The target is the DNA endonuclease SmrA from Enterobacterales.

Target sequence: MNLDDKALFLDAMEDVQPLNEPLEFRREGLQQGVIGKLRSGKYPQQASLNLLRQPVETCRKMLFRFILEAQKEGLRNVLIIHGKGREAKSHANIVRSYVARWLTEFEDVQAYCSALPHHGGGGACYVALRKTVQAKQDNWERHAKRSR

Starting minibinder sequence: PSLMEEFMEALRRAKPFEIETFIRFARMLGSKHDLGSEEGQRKWMEDLMELMRLFIFSVRARLRREQ

This is the structural model for those sequences.
């Protein structure tokens, strides 16, 4: 089966139209202004994941692994490159819809939105991750050691 | 577990429209091969195995959303 046949099957199994609007999601209780800064690209992108031309089932495994590793490393802002096609039911648009859905399944994902054009536009999204205890601890230790 | 075991479990949990979608695509994939030849039958079986993996993935994805 080619990538387009696989994508068409998965789309038909969901009975849902691919998303045509810019992606956006935020958890309740997110600090005021975080989504605005995320939209404007004001946060540094600390890592990126490229899902282009990957089967949907592979994209899920790659995304889950990437988010878990990013959280373990204490990263706060990452870029997901999922692609966008001209046709609503193209492989890229189906991956885009799945990524948007999967990202909401992570408690550690505070928000996401479509990237600015220079980071991929509608074919990529900015993701804000929750601050971890490990990230807070490492930051404190680095600050304490600065006088070296 | 084997592919067949995972597929049978997914079938038990699948909605009617999911089963209908699987059958529709299995028939469509079969039309792409010469089922009168050993080579065509083998290629169709390979396509069916891939379709079974996608079916399992999709049913599991729905069940995770419903939790």
């Amino acid at each position: 089966m080619n990538l387009d046949d696989k994508a068409l099957f998965l789309d038909a199994m969901e009975d849902v139209q691919p998303l045509n609007e810019p992606l956006e999601f935020r958890r309740e209780g997110l600090q005021q202004g975080v989504i605005g800064k995320l939209r404007s690209g004001k946060y540094p992108q600390q890592a990126s994941l490229n899902l282009l031309r990957q089967p949907v089932e592979t994209c899920r495994k790659m995304l889950f692994r990437f988010i878990l590793e990013a959280q373990k490393e204490g990263l706060r802002n990452v870029l997901i490159i999922h692609g966008k096609g001209r046709e609503a039911k193209s492989h890229a648009n189906i991956v885009r819809s799945y990524v948007a859905r999967w990202l909401t399944e992570f408690e550690d994902v505070q928000a996401y939105c479509s990237a600015l054009p220079h980071h991929g536009g509608g074919g990529a999204c900015y993701v804000a991750l929750r601050k971890t205890v490990q990230a807070k601890q490492d930051n404190w230790e680095r600050h304490a050691k600065r006088s070296r | 577990p084997s592919l067949m075991e995972e597929f049978m479990e997914a079938l038990r949990r699948a909605k009617p429209f999911e089963i209908e979608t699987f059958i529709r695509f299995a028939r469509m994939l079969g039309s792409k091969h010469d089922l009168g030849s050993e080579e065509g039958q083998r290629k169709w079986m390979e396509d069916l195995m891939e379709l079974m993996r996608l079916f399992i993935f999709s049913v599991r994805a729905r069940l995770r959303r419903e939790q």

All the structures and binding outcomes described here are computed predictions, and none has been measured.

The first mutant, T21->I + W44->F + A61->E, outperforms the starting binder in silico by a wide margin and becomes the incumbent, the design on which further substitutions are made. In the binder's second helix, I21 rests on the same target residues as the threonine, F9, A12 and M13, but offers them a wholly nonpolar surface. In the third helix, A61 has no steady partner, whereas E61 forms a salt bridge with target R60 and both packs against and hydrogen-bonds to target W102. Position 44 makes no lasting contact in either form. The glutamate is a plausible source of the gain, though the three effects are not separated here.

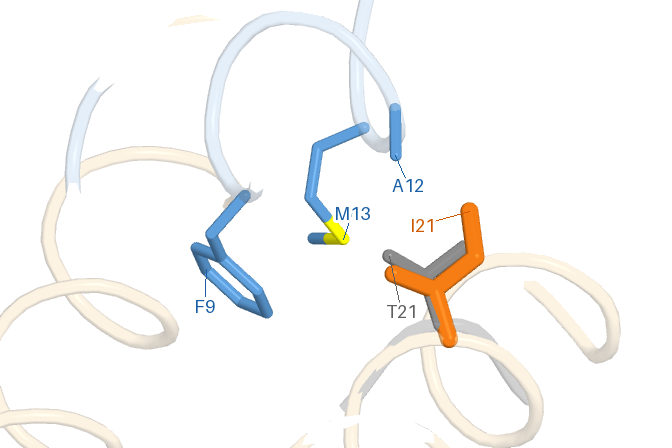
T21->I beside target F9, A12 and M13, with the old side chain in gray, the new one in orange and target residues in blue. In every panel, a dashed line is a polar contact in that particular model; only those that persist from model to model count as bonds in the text.

With E50->D + E61->I, predicted binding is much weaker, and the incumbent stays. The shorter D50, in the third helix, keeps a hydrogen bond to the backbone of target M1 but loses the salt bridge to target K6. I61 lies against target R60 without being able to pair with its charge, and the contacts with target W102 disappear. Either loss could contribute.

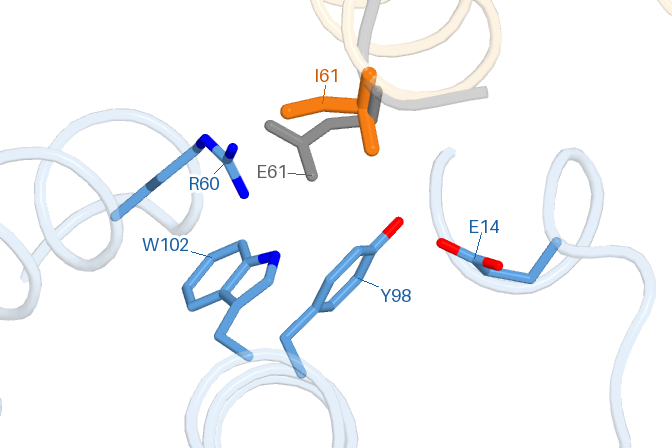
E61->I with target E14, R60, Y98 and W102.

E9->R leaves predicted binding essentially unchanged and is not kept. Neither side chain at this first-helix position engages the target steadily, which probably explains why even a charge reversal matters so little.

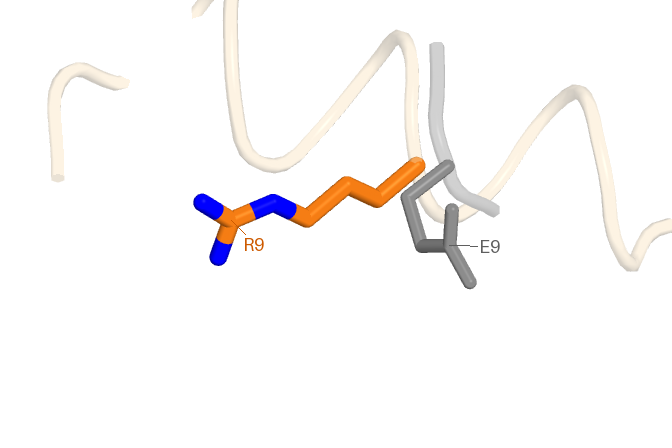
E9->R, with no target residue near enough to be drawn.

The mutant M8->D + S58->V outperforms the incumbent in silico and replaces it. Binder position 8 stays out of the interface. At position 58, in the third helix, both serine and valine touch target M13, but valine's branched hydrocarbon is a more natural neighbor for methionine. Nearby, binder F25 regains a contact with target A12, while binder L54 loses one with target L10. Better nonpolar packing is a reasonable reading, although an indirect effect of D8 cannot be excluded.

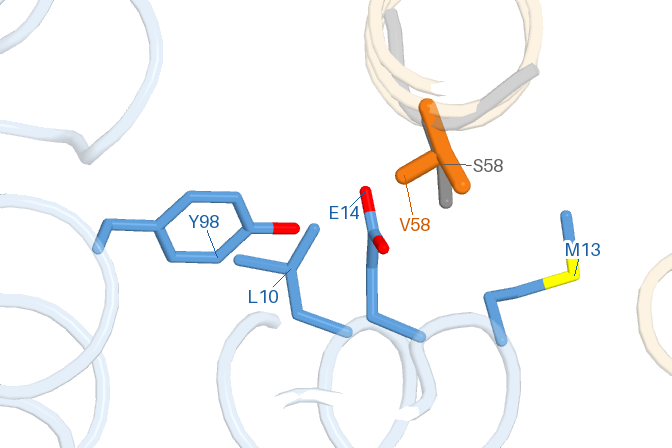
S58->V among target L10, M13, E14 and Y98.

F17->R gives stronger predicted binding and is carried forward. The phenylalanine, in the second helix, only grazes target M13. Arginine hydrogen-bonds to the backbone of target A12 and forms a salt bridge with target E14, where a target helix gives way to an acidic loop. Exposed carbonyls and carboxylates suit a long, positively charged donor, and this match probably accounts for the gain. Other pairings shift too: binder E61 gains a salt bridge to target R101, while binder E50 and R65 lose theirs to target K6 and E14, respectively.

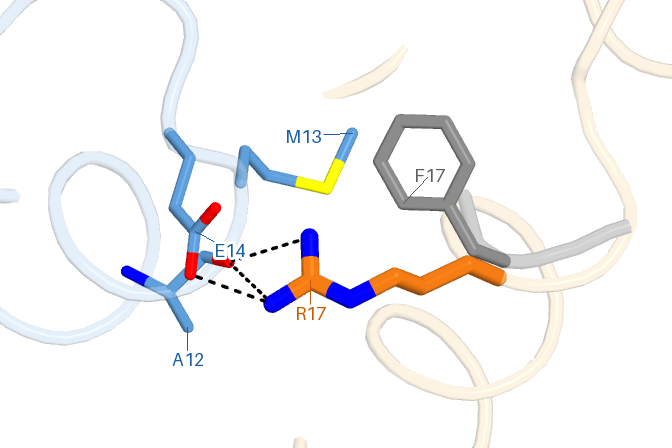
F17->R next to target A12, M13 and E14.

L54->E + R62->I + R65->Y underperforms severely in silico and is discarded. The mutant cannot be placed reliably on the target, so only the old contacts offer clues. Binder L54 sits against target K6, F9 and L10, a largely nonpolar patch where a carboxylate would be costly to bury. Binder R65 has a salt bridge to target D15 that tyrosine cannot reproduce, while binder R62 only brushes that aspartate. The share of each substitution is unknown.

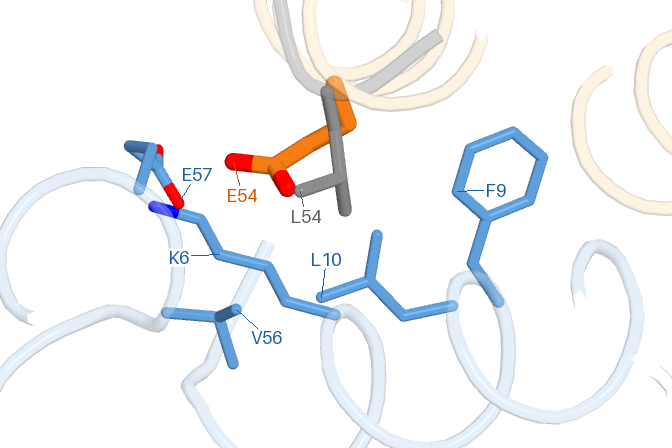
L54->E with target K6, F9, L10, V56 and E57.

For E50->M + E61->I, predicted binding is far weaker, so neither substitution is retained. M50 trades the hydrogen bond to the target's M1 backbone for packing against target M1 and K6. I61 merely touches target R60, giving up the salt bridges to target R60 and R101, the hydrogen bond to W102 and the packing on Y98 and W102. Both mutants containing I61 fare poorly, which suggests that this polar network matters, but both also alter position 50.

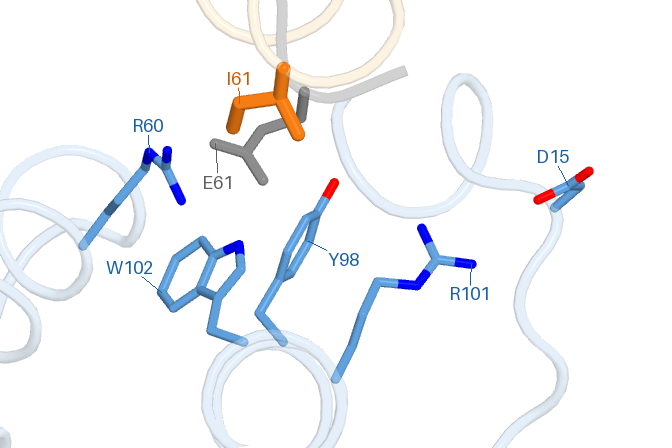
E61->I amid target D15, R60, Y98, R101 and W102.

The single substitution F57->L underperforms the incumbent by a large margin in silico and is set aside. From the third helix, the binder's phenylalanine spans target V56, E57, R60, Y98 and W102, whereas leucine reaches only target E57. Farther away, binder R17 loses its hydrogen bond and its salt bridge. Hydrophobicity alone seems insufficient here: the site appears to need the breadth and flat face of a ring.

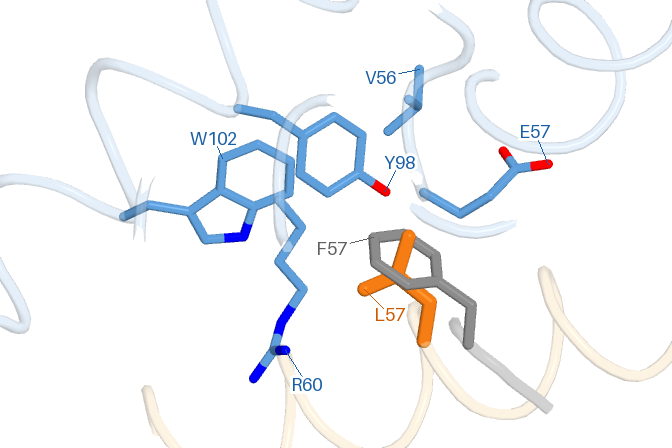
F57->L against target V56, E57, R60, Y98 and W102.

R64->H performs about as well as the incumbent in silico and is not adopted. Near the end of the third helix, binder R64 lies close to the like charge of target R60. Histidine relieves that apposition and hydrogen-bonds to target E105. The exchange looks favorable, and the contacts do not explain why it brings no benefit.

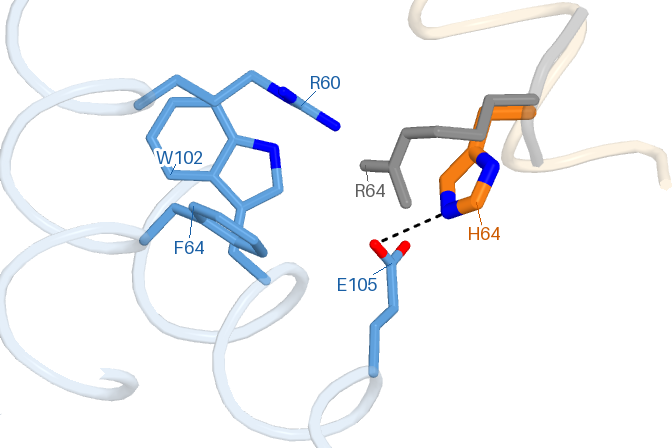
R64->H near target R60, F64, W102 and E105.

Predicted binding is much weaker with F57->Q, and the phenylalanine stays. No dependable bound arrangement emerges for this mutant. Glutamine has reasonable length, but its flexible, polar side chain is presumably a poor replacement for a ring lying against target V56, Y98 and W102.

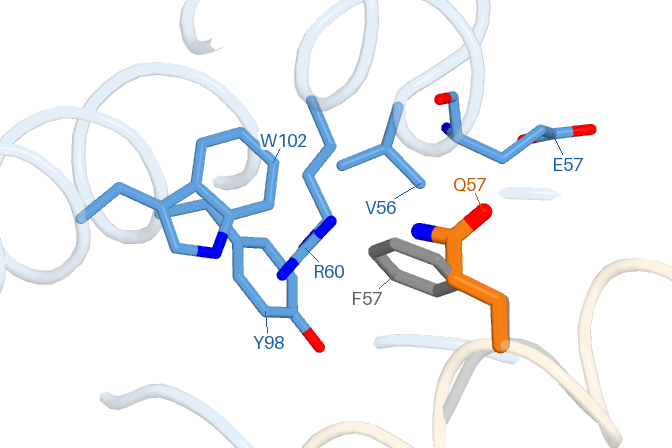
F57->Q laid onto the incumbent's pose, with target V56, E57, R60, Y98 and W102.

The pair S37->D + F57->R greatly underperforms in silico and is dropped, with its position on the target left uncertain. Binder S37 is a loop residue with no steady target contact, so suspicion falls mainly on position 57. Arginine there would remove the phenyl ring and put a positive charge beside target R60, a cost that the nearby target E57 apparently does not offset.

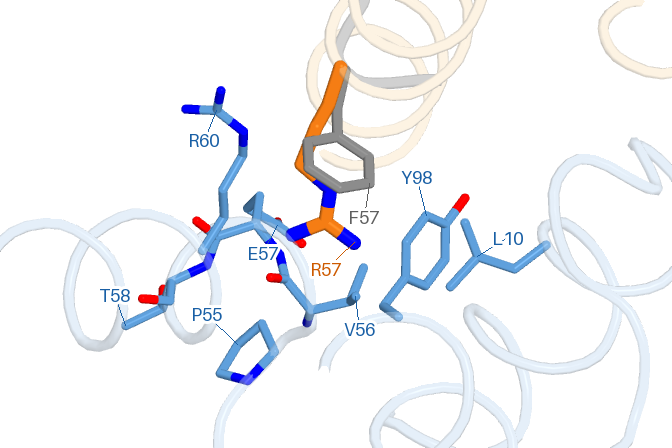
F57->R superimposed on the incumbent's pose, with target residues including L10, V56, E57, R60 and Y98.

With R64->F, predicted binding is about the same, and the incumbent is retained. The new ring leans on target E105, the like-charge approach to target R60 is gone, and binder E61 adds packing against that arginine. Since arginine, histidine and phenylalanine fare alike, binder position 64 appears to be a tolerant site at the rim.

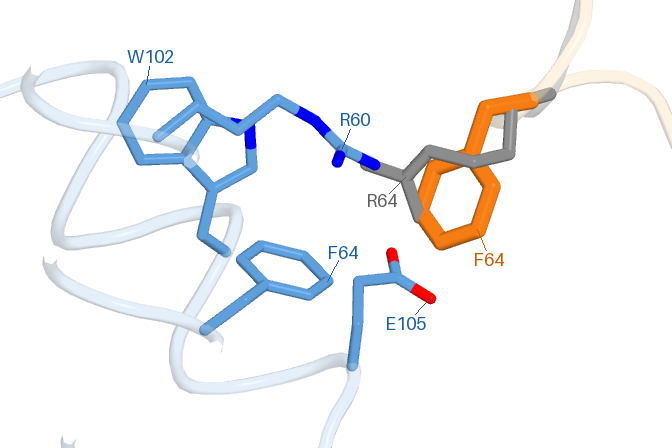
R64->F on the binder, beside the target's R60, F64, W102 and E105.

F25->I + L51->A + R65->E makes predicted binding far weaker and is not carried forward. The modelled complex is too uncertain to supply new contacts. In the incumbent, F25 covers target L8, F9 and A12, and L51 covers target M1 and F9, so shrinking both probably loosens the packing around target F9. Binder E65 would also face target D15 with a like charge in place of a salt bridge. Any of these could be responsible.

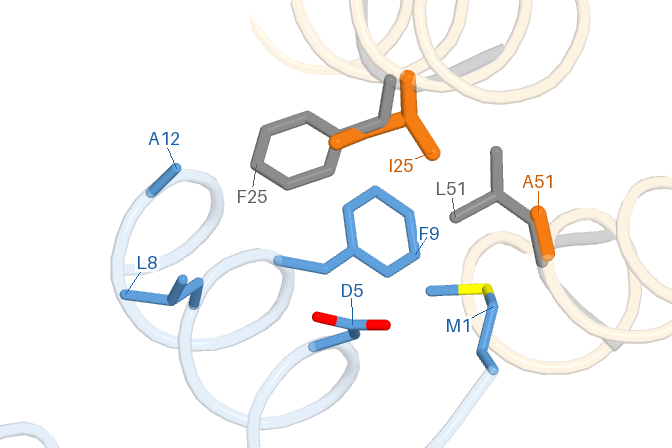
F25->I + L51->A with target M1, D5, L8, F9 and A12.

In silico, F22->M + L29->I + F57->G underperforms heavily and is rejected, again without a trustworthy binding geometry. In the binder's second helix, F22 has only a glancing contact with target F9, and L29 rests on target M1. Glycine at 57 removes the whole side chain and also tends to destabilize helices. Given the single substitutions at that position, losing the ring could suffice, though the other changes may add to the damage.

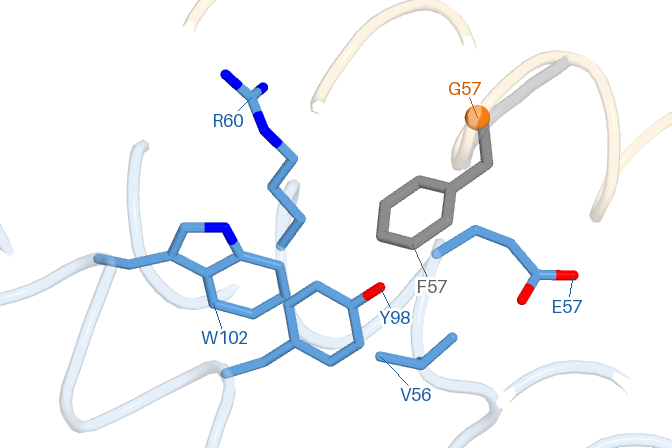
F57->G placed on the incumbent's pose, with target V56, E57, R60, Y98 and W102.

E50->L yields much weaker predicted binding, and the glutamate is kept. Leucine cannot accept the hydrogen bond from the backbone of target M1 and scarcely reaches that residue. The salt bridges from binder R17 to target E14 and from binder E61 to target R101 vanish as well. The carboxylate may help pin the target's amino terminus in place. This result also means that the earlier losses involving both positions 50 and 61 cannot be assigned to I61 alone.

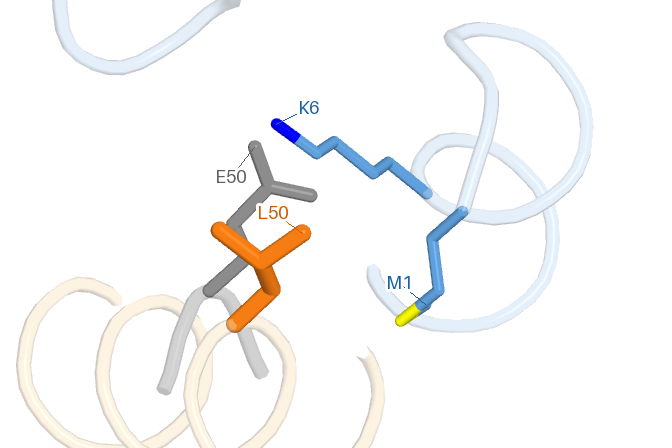
E50->L beside target M1 and K6.

The mutant E18->Q + L51->D + R64->M underperforms in silico, leaving the incumbent in place. Q18 preserves the packing on target M13, and M64 lies against target R60 from a position that has tolerated other changes. D51 still touches target F9 but loses target M1, and it brings a charge into a nonpolar cluster, making it the likeliest cause. Binder I21 also loses contact with target F9, and binder R17 loses its polar links to target A12 and E14.

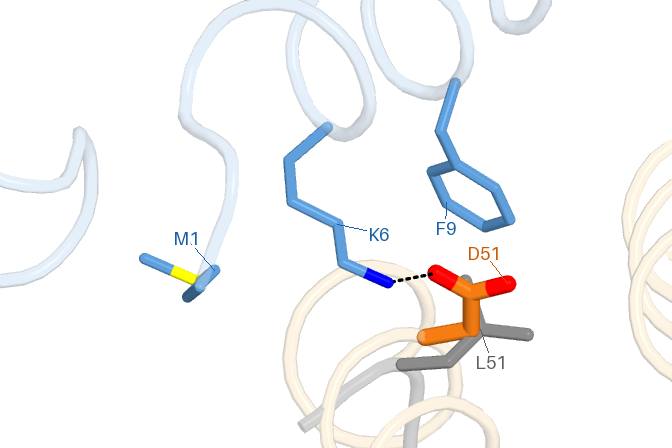
L51->D with target M1, K6 and F9.

For R17->L + F22->N + R65->Y, predicted binding is far weaker, and the substitutions are discarded. No reliable complex is obtained. Leucine and tyrosine cannot replace the arginines' salt bridges to target E14 and D15, and asparagine at binder position 22 may disturb packing near target F9 or within the binder itself. Losing both links to the acidic loop is a plausible explanation, but it is not tested separately.

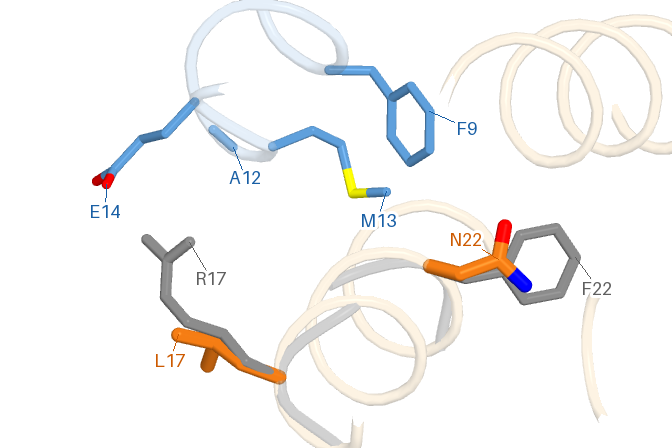
R17->L + F22->N laid over the incumbent's pose, with target F9, A12, M13 and E14.

The best design overall carries M8->D + F17->R + T21->I + W44->F + S58->V + A61->E. It far outperforms the starting binder in silico, and its interface is predicted with confidence.

Final sequence: PSLMEEFDEALRRAKPREIEIFIRFARMLGSKHDLGSEEGQRKFMEDLMELMRLFIFVVRERLRREQ

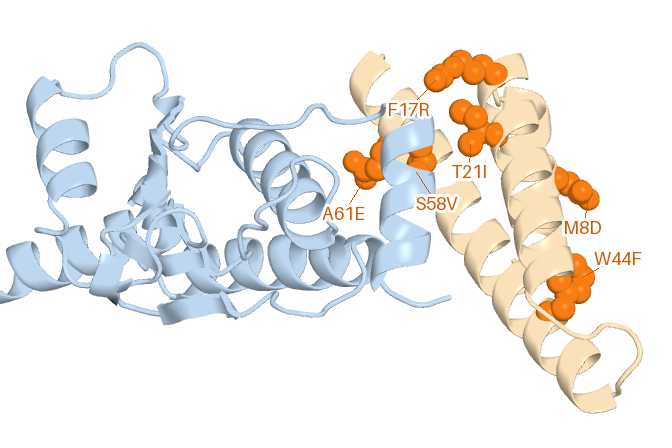
The whole final complex, with the target in pale blue, the binder in pale orange and the side chains that differ from the start as orange spheres.

Against SmrA, the predictions favor a binder that covers the target's amino-terminal stretch, especially M1, F9, L10 and M13, with nonpolar side chains. Binder I21, F25, L29, L51, L54, F55 and V58 supply that surface, although their support comes from contacts and combined substitutions. The clearest preference is for phenylalanine at binder position 57, reaching from target V56 to Y98 and W102.

Around this core, the predictions favor well-placed charges on the binder: arginine at 17 for the target's A12 backbone and E14, and glutamate at 50 for its M1 backbone. Less directly, they support glutamate at 61 for target R60, R101 and W102, and arginine at 65 for target D15. Binder positions 9 and 64 tolerate the replacements tried. The changes to avoid are a smaller or polar residue at 57, a nonpolar residue at 50 and probably at 61, and, on the evidence of combined substitutions, acidic or undersized side chains in the cluster around target F9.